User: The target is a SnoaL-like protein from Ilumatobacter fluminis.

Target sequence: MGDDTTTIDAAELDARCARFFQYSAAHAWDALANLCSPDTVFAQNGHDTDLAGLLAMVDGLTSSGIEYSYSNVRRVVAPEARTVVEQHHVILRRGDGVEATPDACIVMQFDEDGAITRVEEYLDTAALAPLFA

Starting minibinder: GRRLREFLRRIIDIAVELGADSPRARELIAELLEENYDEVGGDEEYRRVRRAPEKGHSLIMVQFIALKFIIQLEEEERRRRRR

Here is the predicted structure of the unmutated complex.
């Protein structure tokens, strides 16, 4: 058998990425945090924050009556780089019927133990404009 | 109250008009925050809005946090007007 300490199975990386977004959509933040290393970086369009910043943003949108979910999910796994790329639509719906559906591309990086170390999101911010009217 | 709400709305509008990723939007918001530093004190989430340009945080995050506070301030104003 080969070296058992150097590469995490692609199916496991795929599953961990899927669980992250499942937990996010369910607001299961303790479970989400357990997927992450303690100092995981969260980035949007090149701007870094931490888990507390992510939670503050989500609290901001949910307190504003905006719910979100993910659809049209596609993933590419690069196990040698411990990286998953996920593309999806974020469906954001406000209680009065306003909807925004930005496309997003997320690069997720893992350490050698399979903990998430970086979640880097790129999305079209112009698509969000109706939510701020 | 009204002054803080208008300030937060201004931040949102800059980010919407110029783009939340725009260096110019970030620069203008930083200038507004510096001018109005004392108005956004207190709450820890207000501190995230205040420090976003300095920390390099996403303006998307700032927009949603600001929107929450605008809604809270509008609720407080409605309660006062019913009296």
């Amino acid at each position: 058998m080969g070296d058992d300490t150097t590469t995490i199975d692609a199916a496991e990386l795929d599953a961990r990425c899927a669980r992250f977004f499942q937990y996010s959509a369910a607001h299961a933040w303790d479970a989400l945090a357990n997927l992450c290393s303690p100092d995981t970086v969260f980035a949007q369009n090149g701007h870094d924050t931490d888990l507390a910043g992510l939670l503050a943003m989500v609290d901001g949108l949910t307190s504003s009556g905006i719910e979100y979910s993910y659809s049209n999910v596609r993933r590419v796994v690069a196990p040698e780089a411990r990286t998953v790329v996920e593309q999806h639509h974020v469906i954001l719906r406000r209680g009065d019927g306003v909807e925004a559906t930005p496309d997003a591309c997320i690069v997720m990086q893992f350490d050698e133990d399979g903990a998430i170390t970086r979640v880097e999101e790129y999305l079209d911010t112009a698509a969000l404009a109706p939510l701020f009217a | 109250g009204r002054r803080l709400r208008e300030f937060l709305r201004r931040i949102i509008d800059i980010a919407v008009e110029l783009g939340a990723d725009s260096p110019r939007a970030r620069e203008l918001i930083a200038e507004l925050l510096e001018e109005n530093y004392d108005e956004v004190g207190g709450d820890e989430e207000y501190r995230r809005v205040r420090r976003a340009p300095e920390k390099g945080h996403s303006l998307i995050m700032v927009q949603f946090i600001a929107l929450k506070f605008i809604i809270q301030l509008e609720e407080e104003e409605r309660r006062r007007r019913r009296r």

Reply: All structures and binding outcomes here come from computation, with no measurement behind them.

User: What happens when the first round swaps binder Ile12 to Tyr?

Reply: Predicted binding is greatly reduced. Ile12, in helix 1, packs against the target's Phe132, while the tyrosine variant has no reliable placement on the target. A large polar ring may not fit where the compact hydrocarbon does. The starting design remains the running best.

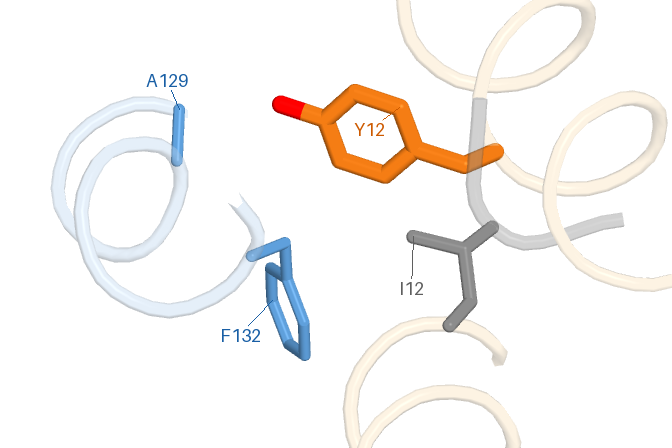
Ile12 to Tyr, overlaid on the earlier pose near target Ala129 and Phe132, with the old side chain gray, the new one orange and target residues blue. Each close-up shows one of several predicted models, with close polar atoms joined by dashes; the text follows the consensus of the predictions, so the two can differ.

User: What about Val40 to Phe, in binder helix 2?

Reply: Predicted binding is improved, and this becomes the running best. Neither side chain steadily touches the target, so the effect is presumably indirect. Binder Asp21 gains a hydrogen bond to target Thr125 and binder Ser58 packs against target His47, while a few other packing contacts disappear. The contacts leave the cause unclear.

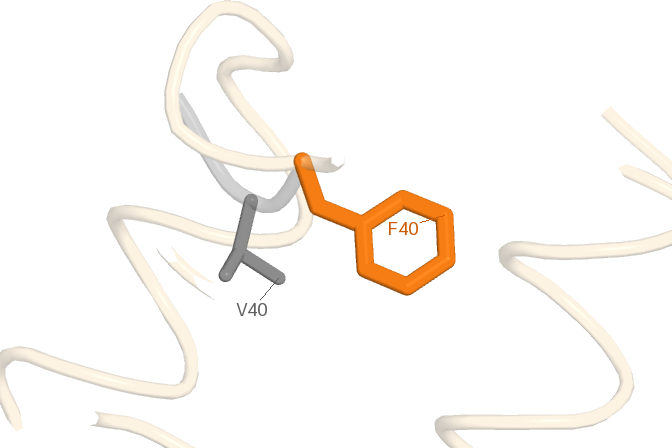
Val40 to Phe, with the old binder overlaid on the new pose and no target residue near enough to draw.

User: With Phe40 in place, how do binder Arg26 to Asn and Lys68 to Asn fare together?

Reply: The pair sharply reduces predicted binding. Arg26, in helix 2, hydrogen-bonds to target His47. Lys68, in helix 4, forms a salt bridge with target Asp59 and packs against Ser63. Asparagine is shorter than both and uncharged, and no dependable pose emerges. This round cannot separate the two swaps.

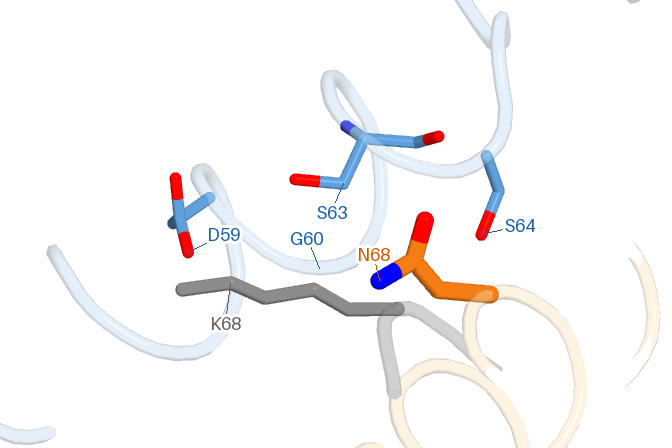
Lys68 to Asn, with target Asp59, Gly60, Ser63 and Ser64.

User: And binder Arg9 to Tyr?

Reply: Predicted binding is much reduced. Arg9 reaches from helix 1 to hydrogen-bond with the backbone of target Phe132, whereas tyrosine makes no lasting contact. Binder Asp21 also loses its hydrogen bonds to target Asn45 and Thr125. Arginine's long, flexible hydrogen-bond donor probably helps secure this edge of the interface.

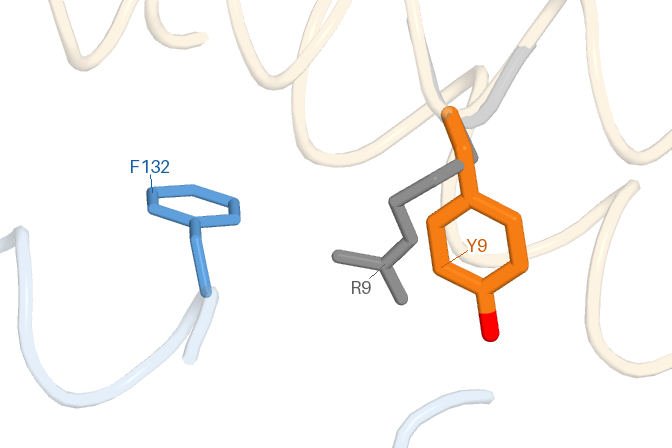
Arg9 to Tyr, beside target Phe132.

User: What does Gly56 to Glu do in the binder loop before helix 4?

Reply: It reduces predicted binding. The backbone hydrogen bond to target His47 survives, but binder His57 and Met61 lose contact with target Thr49, and binder Phe64 with target Met57. Adding a charged side chain and removing glycine's flexibility may shift how the loop sits.

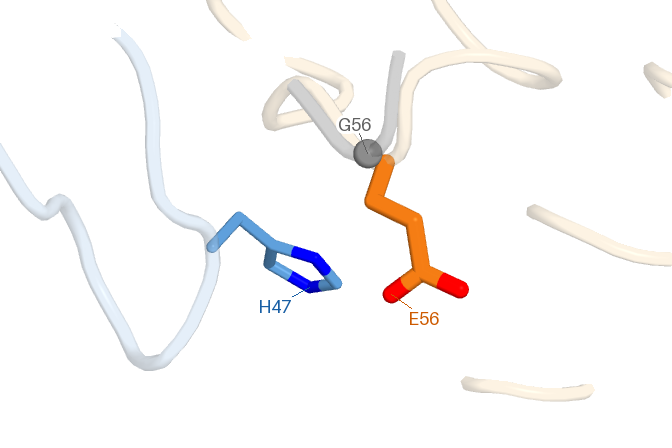
Gly56 to Glu, beside target His47.

User: How does binder Phe64 to Trp turn out?

Reply: Predicted binding is reduced. From helix 4, Phe64 packs into a hydrophobic patch made of target Met57, Gly60, Leu61, Ile66 and Phe132. Tryptophan keeps all of these and adds Leu131, so touching more residues is no guarantee of improvement. Its larger ring may fit less comfortably, though the contacts do not show why.

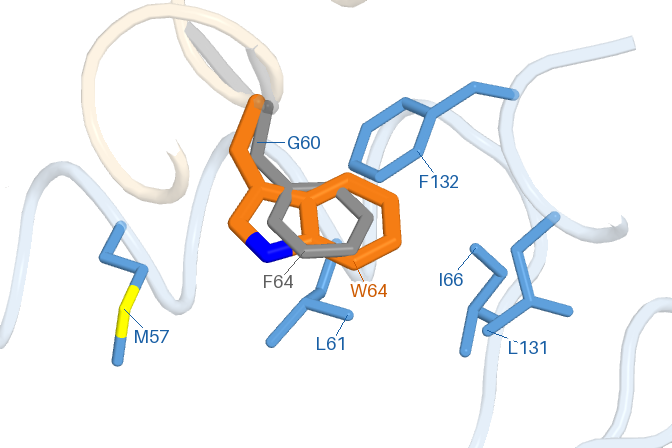
Phe64 to Trp, among target Met57, Gly60, Leu61, Ile66, Leu131 and Phe132.

User: What about a smaller ring, binder Phe64 to His?

Reply: The reduction in predicted binding is large, and the binder has no trustworthy pose. Histidine's polar nitrogens are likely a poor match for the greasy surface that phenylalanine covers around target Leu61 and Ile66.

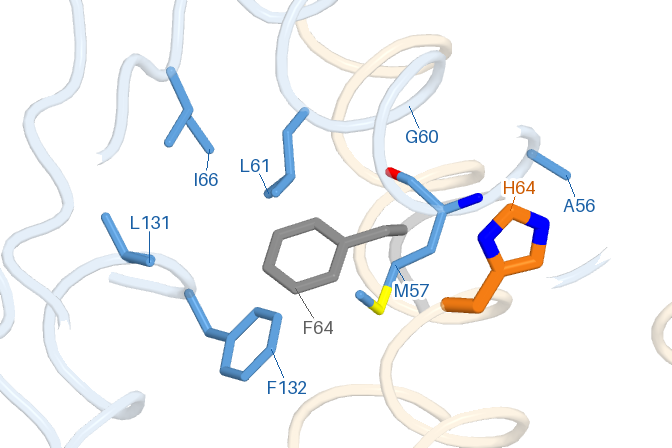
Phe64 to His, with nearby target residues including Met57, Leu61, Ile66 and Phe132.

User: And binder Phe64 to Glu?

Reply: Again, predicted binding is greatly reduced, with no convincing complex. Glutamate removes the ring and would put a charge against the target's hydrophobic patch. Shielding a carboxylate from water without a partner is generally costly, which could explain this.

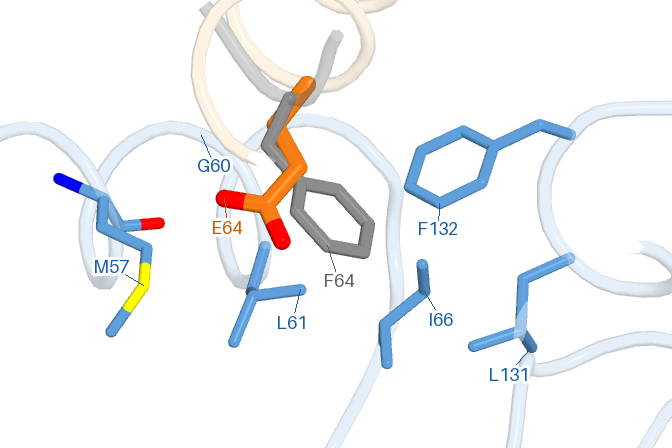
Phe64 to Glu, with nearby target residues including Met57, Leu61, Ile66 and Phe132.

User: What comes of Ala20 to Glu, in the binder loop after helix 1?

Reply: Predicted binding is reduced. Alanine only grazes target Thr125, while glutamate packs against it and hydrogen-bonds to target Asn45. However, binder Asp21 loses its hold on Thr125, and binder Arg26 loses its hydrogen bond to target His47. The new contacts seem to come at the expense of existing ones.

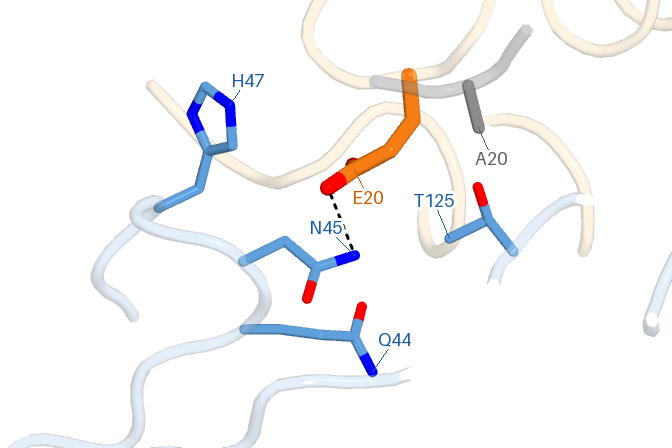
Ala20 to Glu, with target Gln44, Asn45, His47 and Thr125.

User: How about binder Met61 to Glu, in helix 4?

Reply: This swap also reduces predicted binding. Methionine lies against target Thr49, Gly53 and Met57, and glutamate retains only Met57. Some packing appears elsewhere, but binder Arg26 and Gly56 both lose their hydrogen bonds to target His47. A charge probably suits this largely nonpolar spot poorly.

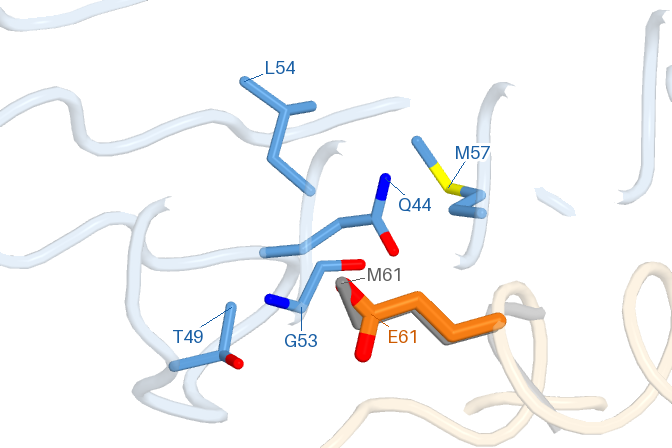
Met61 to Glu, with target Gln44, Thr49, Gly53, Leu54 and Met57.

User: What happens with binder Phe64 to Met?

Reply: Predicted binding is sharply reduced, and the binder's position becomes uncertain. Methionine is hydrophobic, so that property alone seems insufficient for the patch around target Leu61 and Phe132. The single swaps here suggest a need for a flat, nonpolar ring of phenylalanine's size.

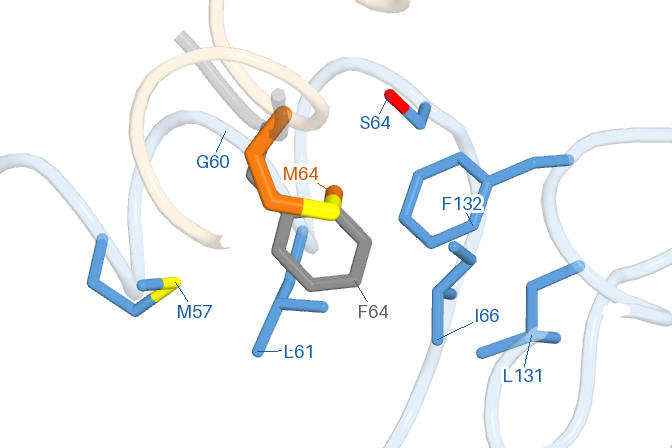
Phe64 to Met, with nearby target residues including Met57, Leu61, Ile66 and Phe132.

User: And binder Met61 to Leu?

Reply: Predicted binding is essentially unchanged, so the running best keeps Met61. Leucine still touches target Met57 and trades Thr49 and Gly53 for Ala56, while binder Ile60 gains contact with target Met57. The position appears to tolerate a different nonpolar shape.

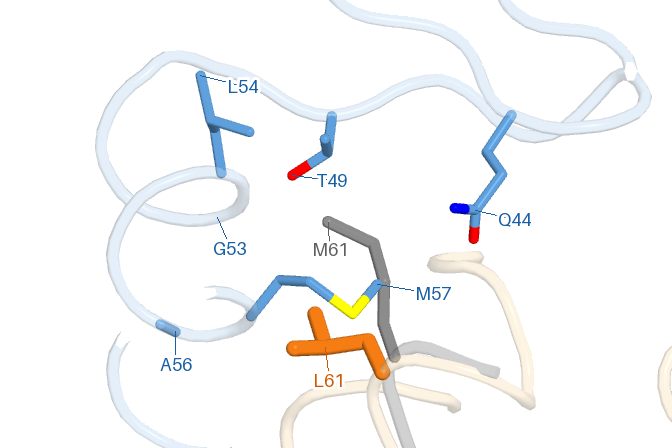
Met61 to Leu, with nearby target residues including Thr49, Gly53, Ala56 and Met57.

User: What if a round combines binder Ala20 to His with Phe64 to Tyr?

Reply: Together they greatly reduce predicted binding and leave no reliable pose. Histidine adds bulk where alanine just brushes target Thr125, and tyrosine brings a hydroxyl to the hydrophobic patch. Either could be unfavorable, and neither can be singled out.

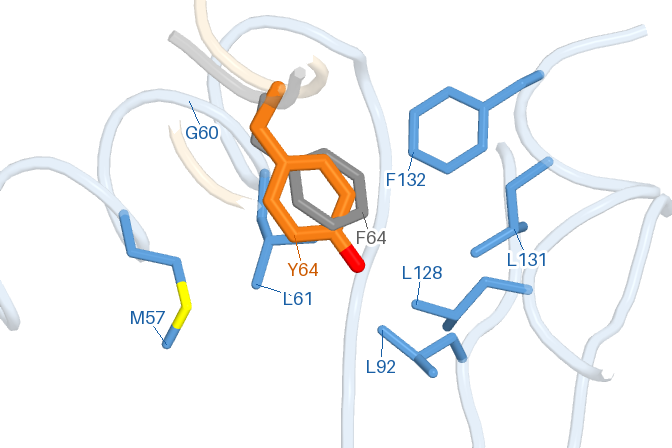
Phe64 to Tyr, with nearby target residues including Met57, Leu61, Leu128 and Phe132.

User: What does binder Arg26 to Asn do alone?

Reply: Even alone, it leaves predicted binding much reduced. Asparagine hardly reaches target His47, with which arginine forms a hydrogen bond. Binder Gly56 loses its bond to His47 too, and binder Lys68 stops packing against target Asp59. Arginine's length may help position the binder along the target's strand.

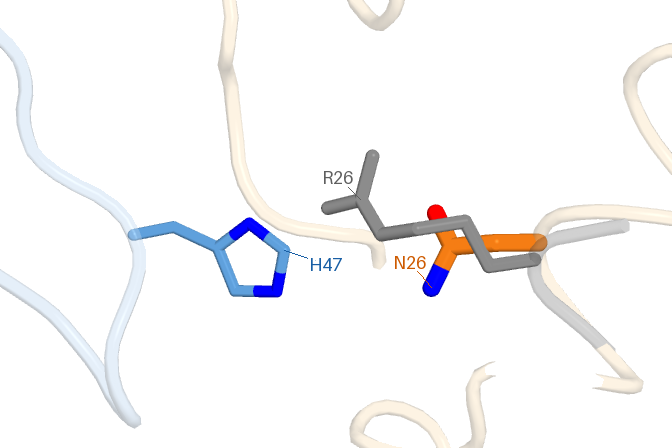
Arg26 to Asn, beside target His47.

User: And binder Lys68 to Gln?

Reply: Predicted binding is greatly reduced, with no credible pose. Glutamine is polar and fairly long, but lacks the positive charge that pairs lysine with target Asp59. That suggests the salt bridge is important.

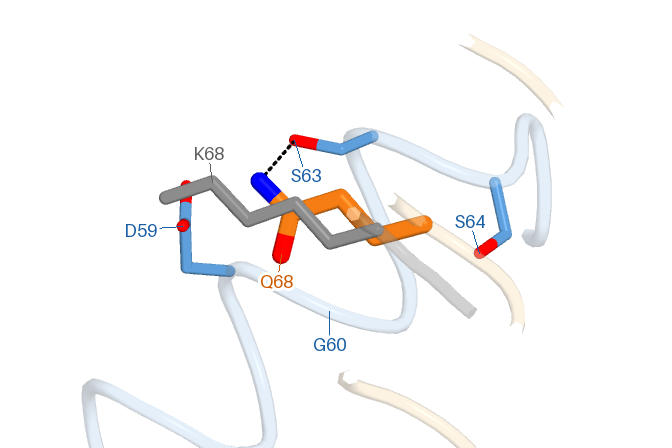
Lys68 to Gln, with target Asp59, Gly60, Ser63 and Ser64.

User: How does binder Met61 to Ala fare?

Reply: It improves predicted binding and joins Phe40 in the running best. Alanine touches only target Met57, giving up Thr49 and Gly53. Meanwhile binder Gly56 gains a backbone hydrogen bond to target Thr49, and binder His57 packs against target Gly53 and Ala56. A small nonpolar side chain may let that loop settle closer, apparently outweighing the loss of binder Asp21's hydrogen bonds to target Asn45 and Thr125.

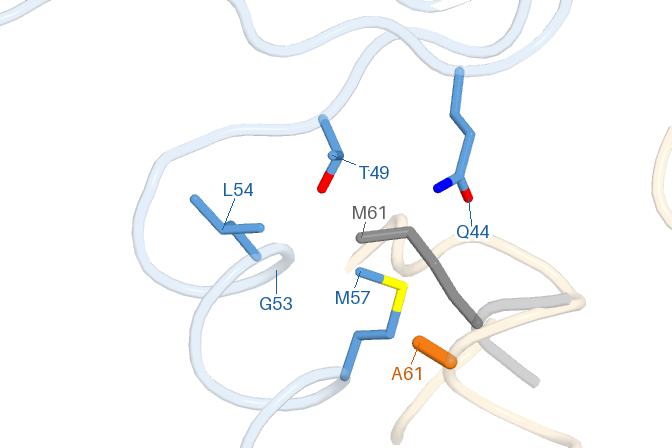
Met61 to Ala, with target Gln44, Thr49, Gly53, Leu54 and Met57.

User: From there, what about Asp21 to Lys, in the binder loop after helix 1?

Reply: Predicted binding is sharply reduced. Aspartate still packs against target Asn45, but lysine finds no stable contact, and binder Ala20 comes away from target Thr125. The longer, oppositely charged side chain may unsettle the loop, though these small contact losses hardly explain so large an effect.

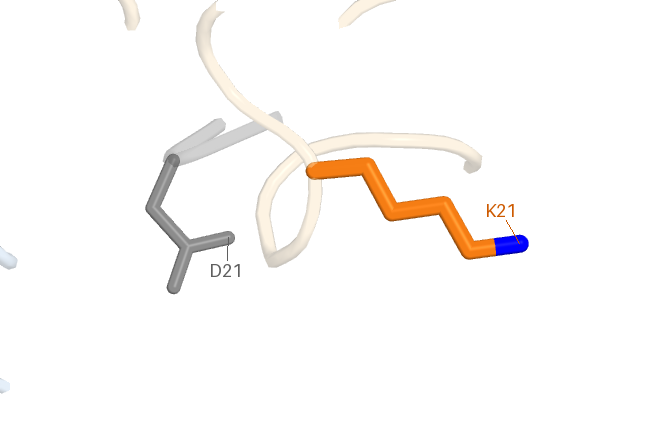
Asp21 to Lys, with the old binder overlaid on the new pose and no target residue near enough to draw.

User: And Gln63 to Tyr, in binder helix 4?

Reply: This greatly reduces predicted binding. Both side chains pack against target Phe132, so the contacts offer no explanation. Binder Ile12, Phe64 and Leu67 also gather around Phe132, and there may be little room for another ring.

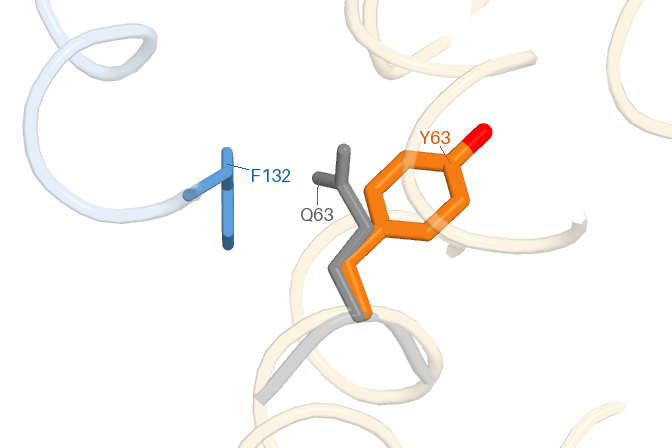
Gln63 to Tyr, beside target Phe132.

User: What about binder His57 to Tyr together with Ile71 to Val?

Reply: Predicted binding is improved, and both swaps enter the running best. In the loop, Tyr57 keeps histidine's contacts with target Gly53 and Ala56 and adds Ala52. Those small helical residues plausibly leave a shelf for a broad ring. In helix 4, Val71 touches target Ser64 as isoleucine does, while binder Ile60 loses contact with target Gln44. Neither swap is tried alone, so the gain belongs to the pair.

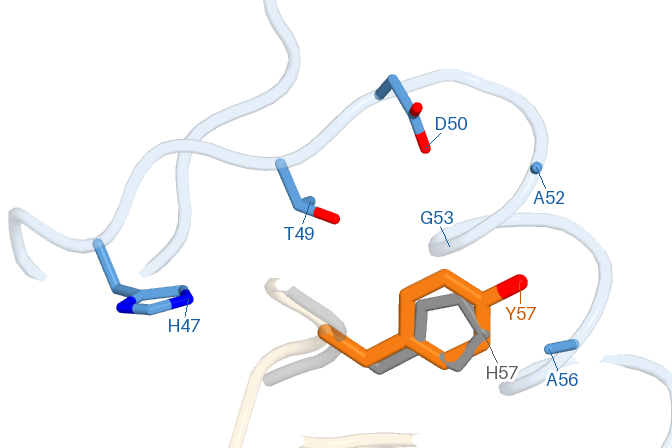
His57 to Tyr, with nearby target residues including Thr49, Ala52, Gly53 and Ala56.

User: Which design is best overall?

Reply: The one carrying Val40 to Phe, His57 to Tyr, Met61 to Ala and Ile71 to Val. Its predicted binding is greatly improved over the start, and its interface is modelled with confidence.

Final sequence: GRRLREFLRRIIDIAVELGADSPRARELIAELLEENYDEFGGDEEYRRVRRAPEKGYSLIAVQFIALKFIVQLEEEERRRRRR

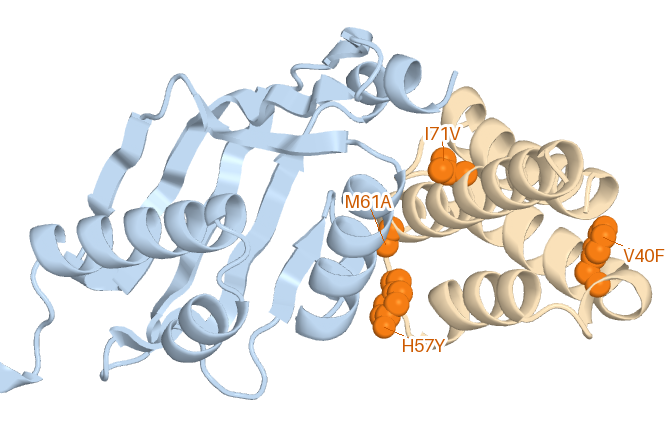
The final complex, with the target pale blue, the binder pale orange and side chains that differ from the start as orange spheres.

User: What does this target want from a binder?

Reply: The predictions favor a closely fitted hydrophobic core. Binder Phe64 covers target Gly60, Leu61, Ile66, Leu131 and Phe132, and binder Ile60 lies against target Met57, Leu123, Thr125 and Leu128. Binder Ile12, Val16, Gln63 and Leu67 surround target Phe132.

At the edges, they favor a positive binder Lys68 opposite target Asp59, and the long donor Arg9 at target Phe132's backbone. Binder Asp21 and Arg26 are worth keeping, although Arg26's bond to target His47 is absent from the final model.

Along the target's strand, they favor binder Gly56, whose backbone bonds to target His47 and Thr49, with a small nonpolar residue at binder position 61. Tyr57 and Val71 are supported as a pair, and Phe40 seems to help indirectly.

The binder swaps to avoid are tyrosine at 9, 12 or 63, glutamate at 20, 56 or 61, lysine at 21, a shorter neutral side chain at 26 or 68, and any of the tested replacements for Phe64.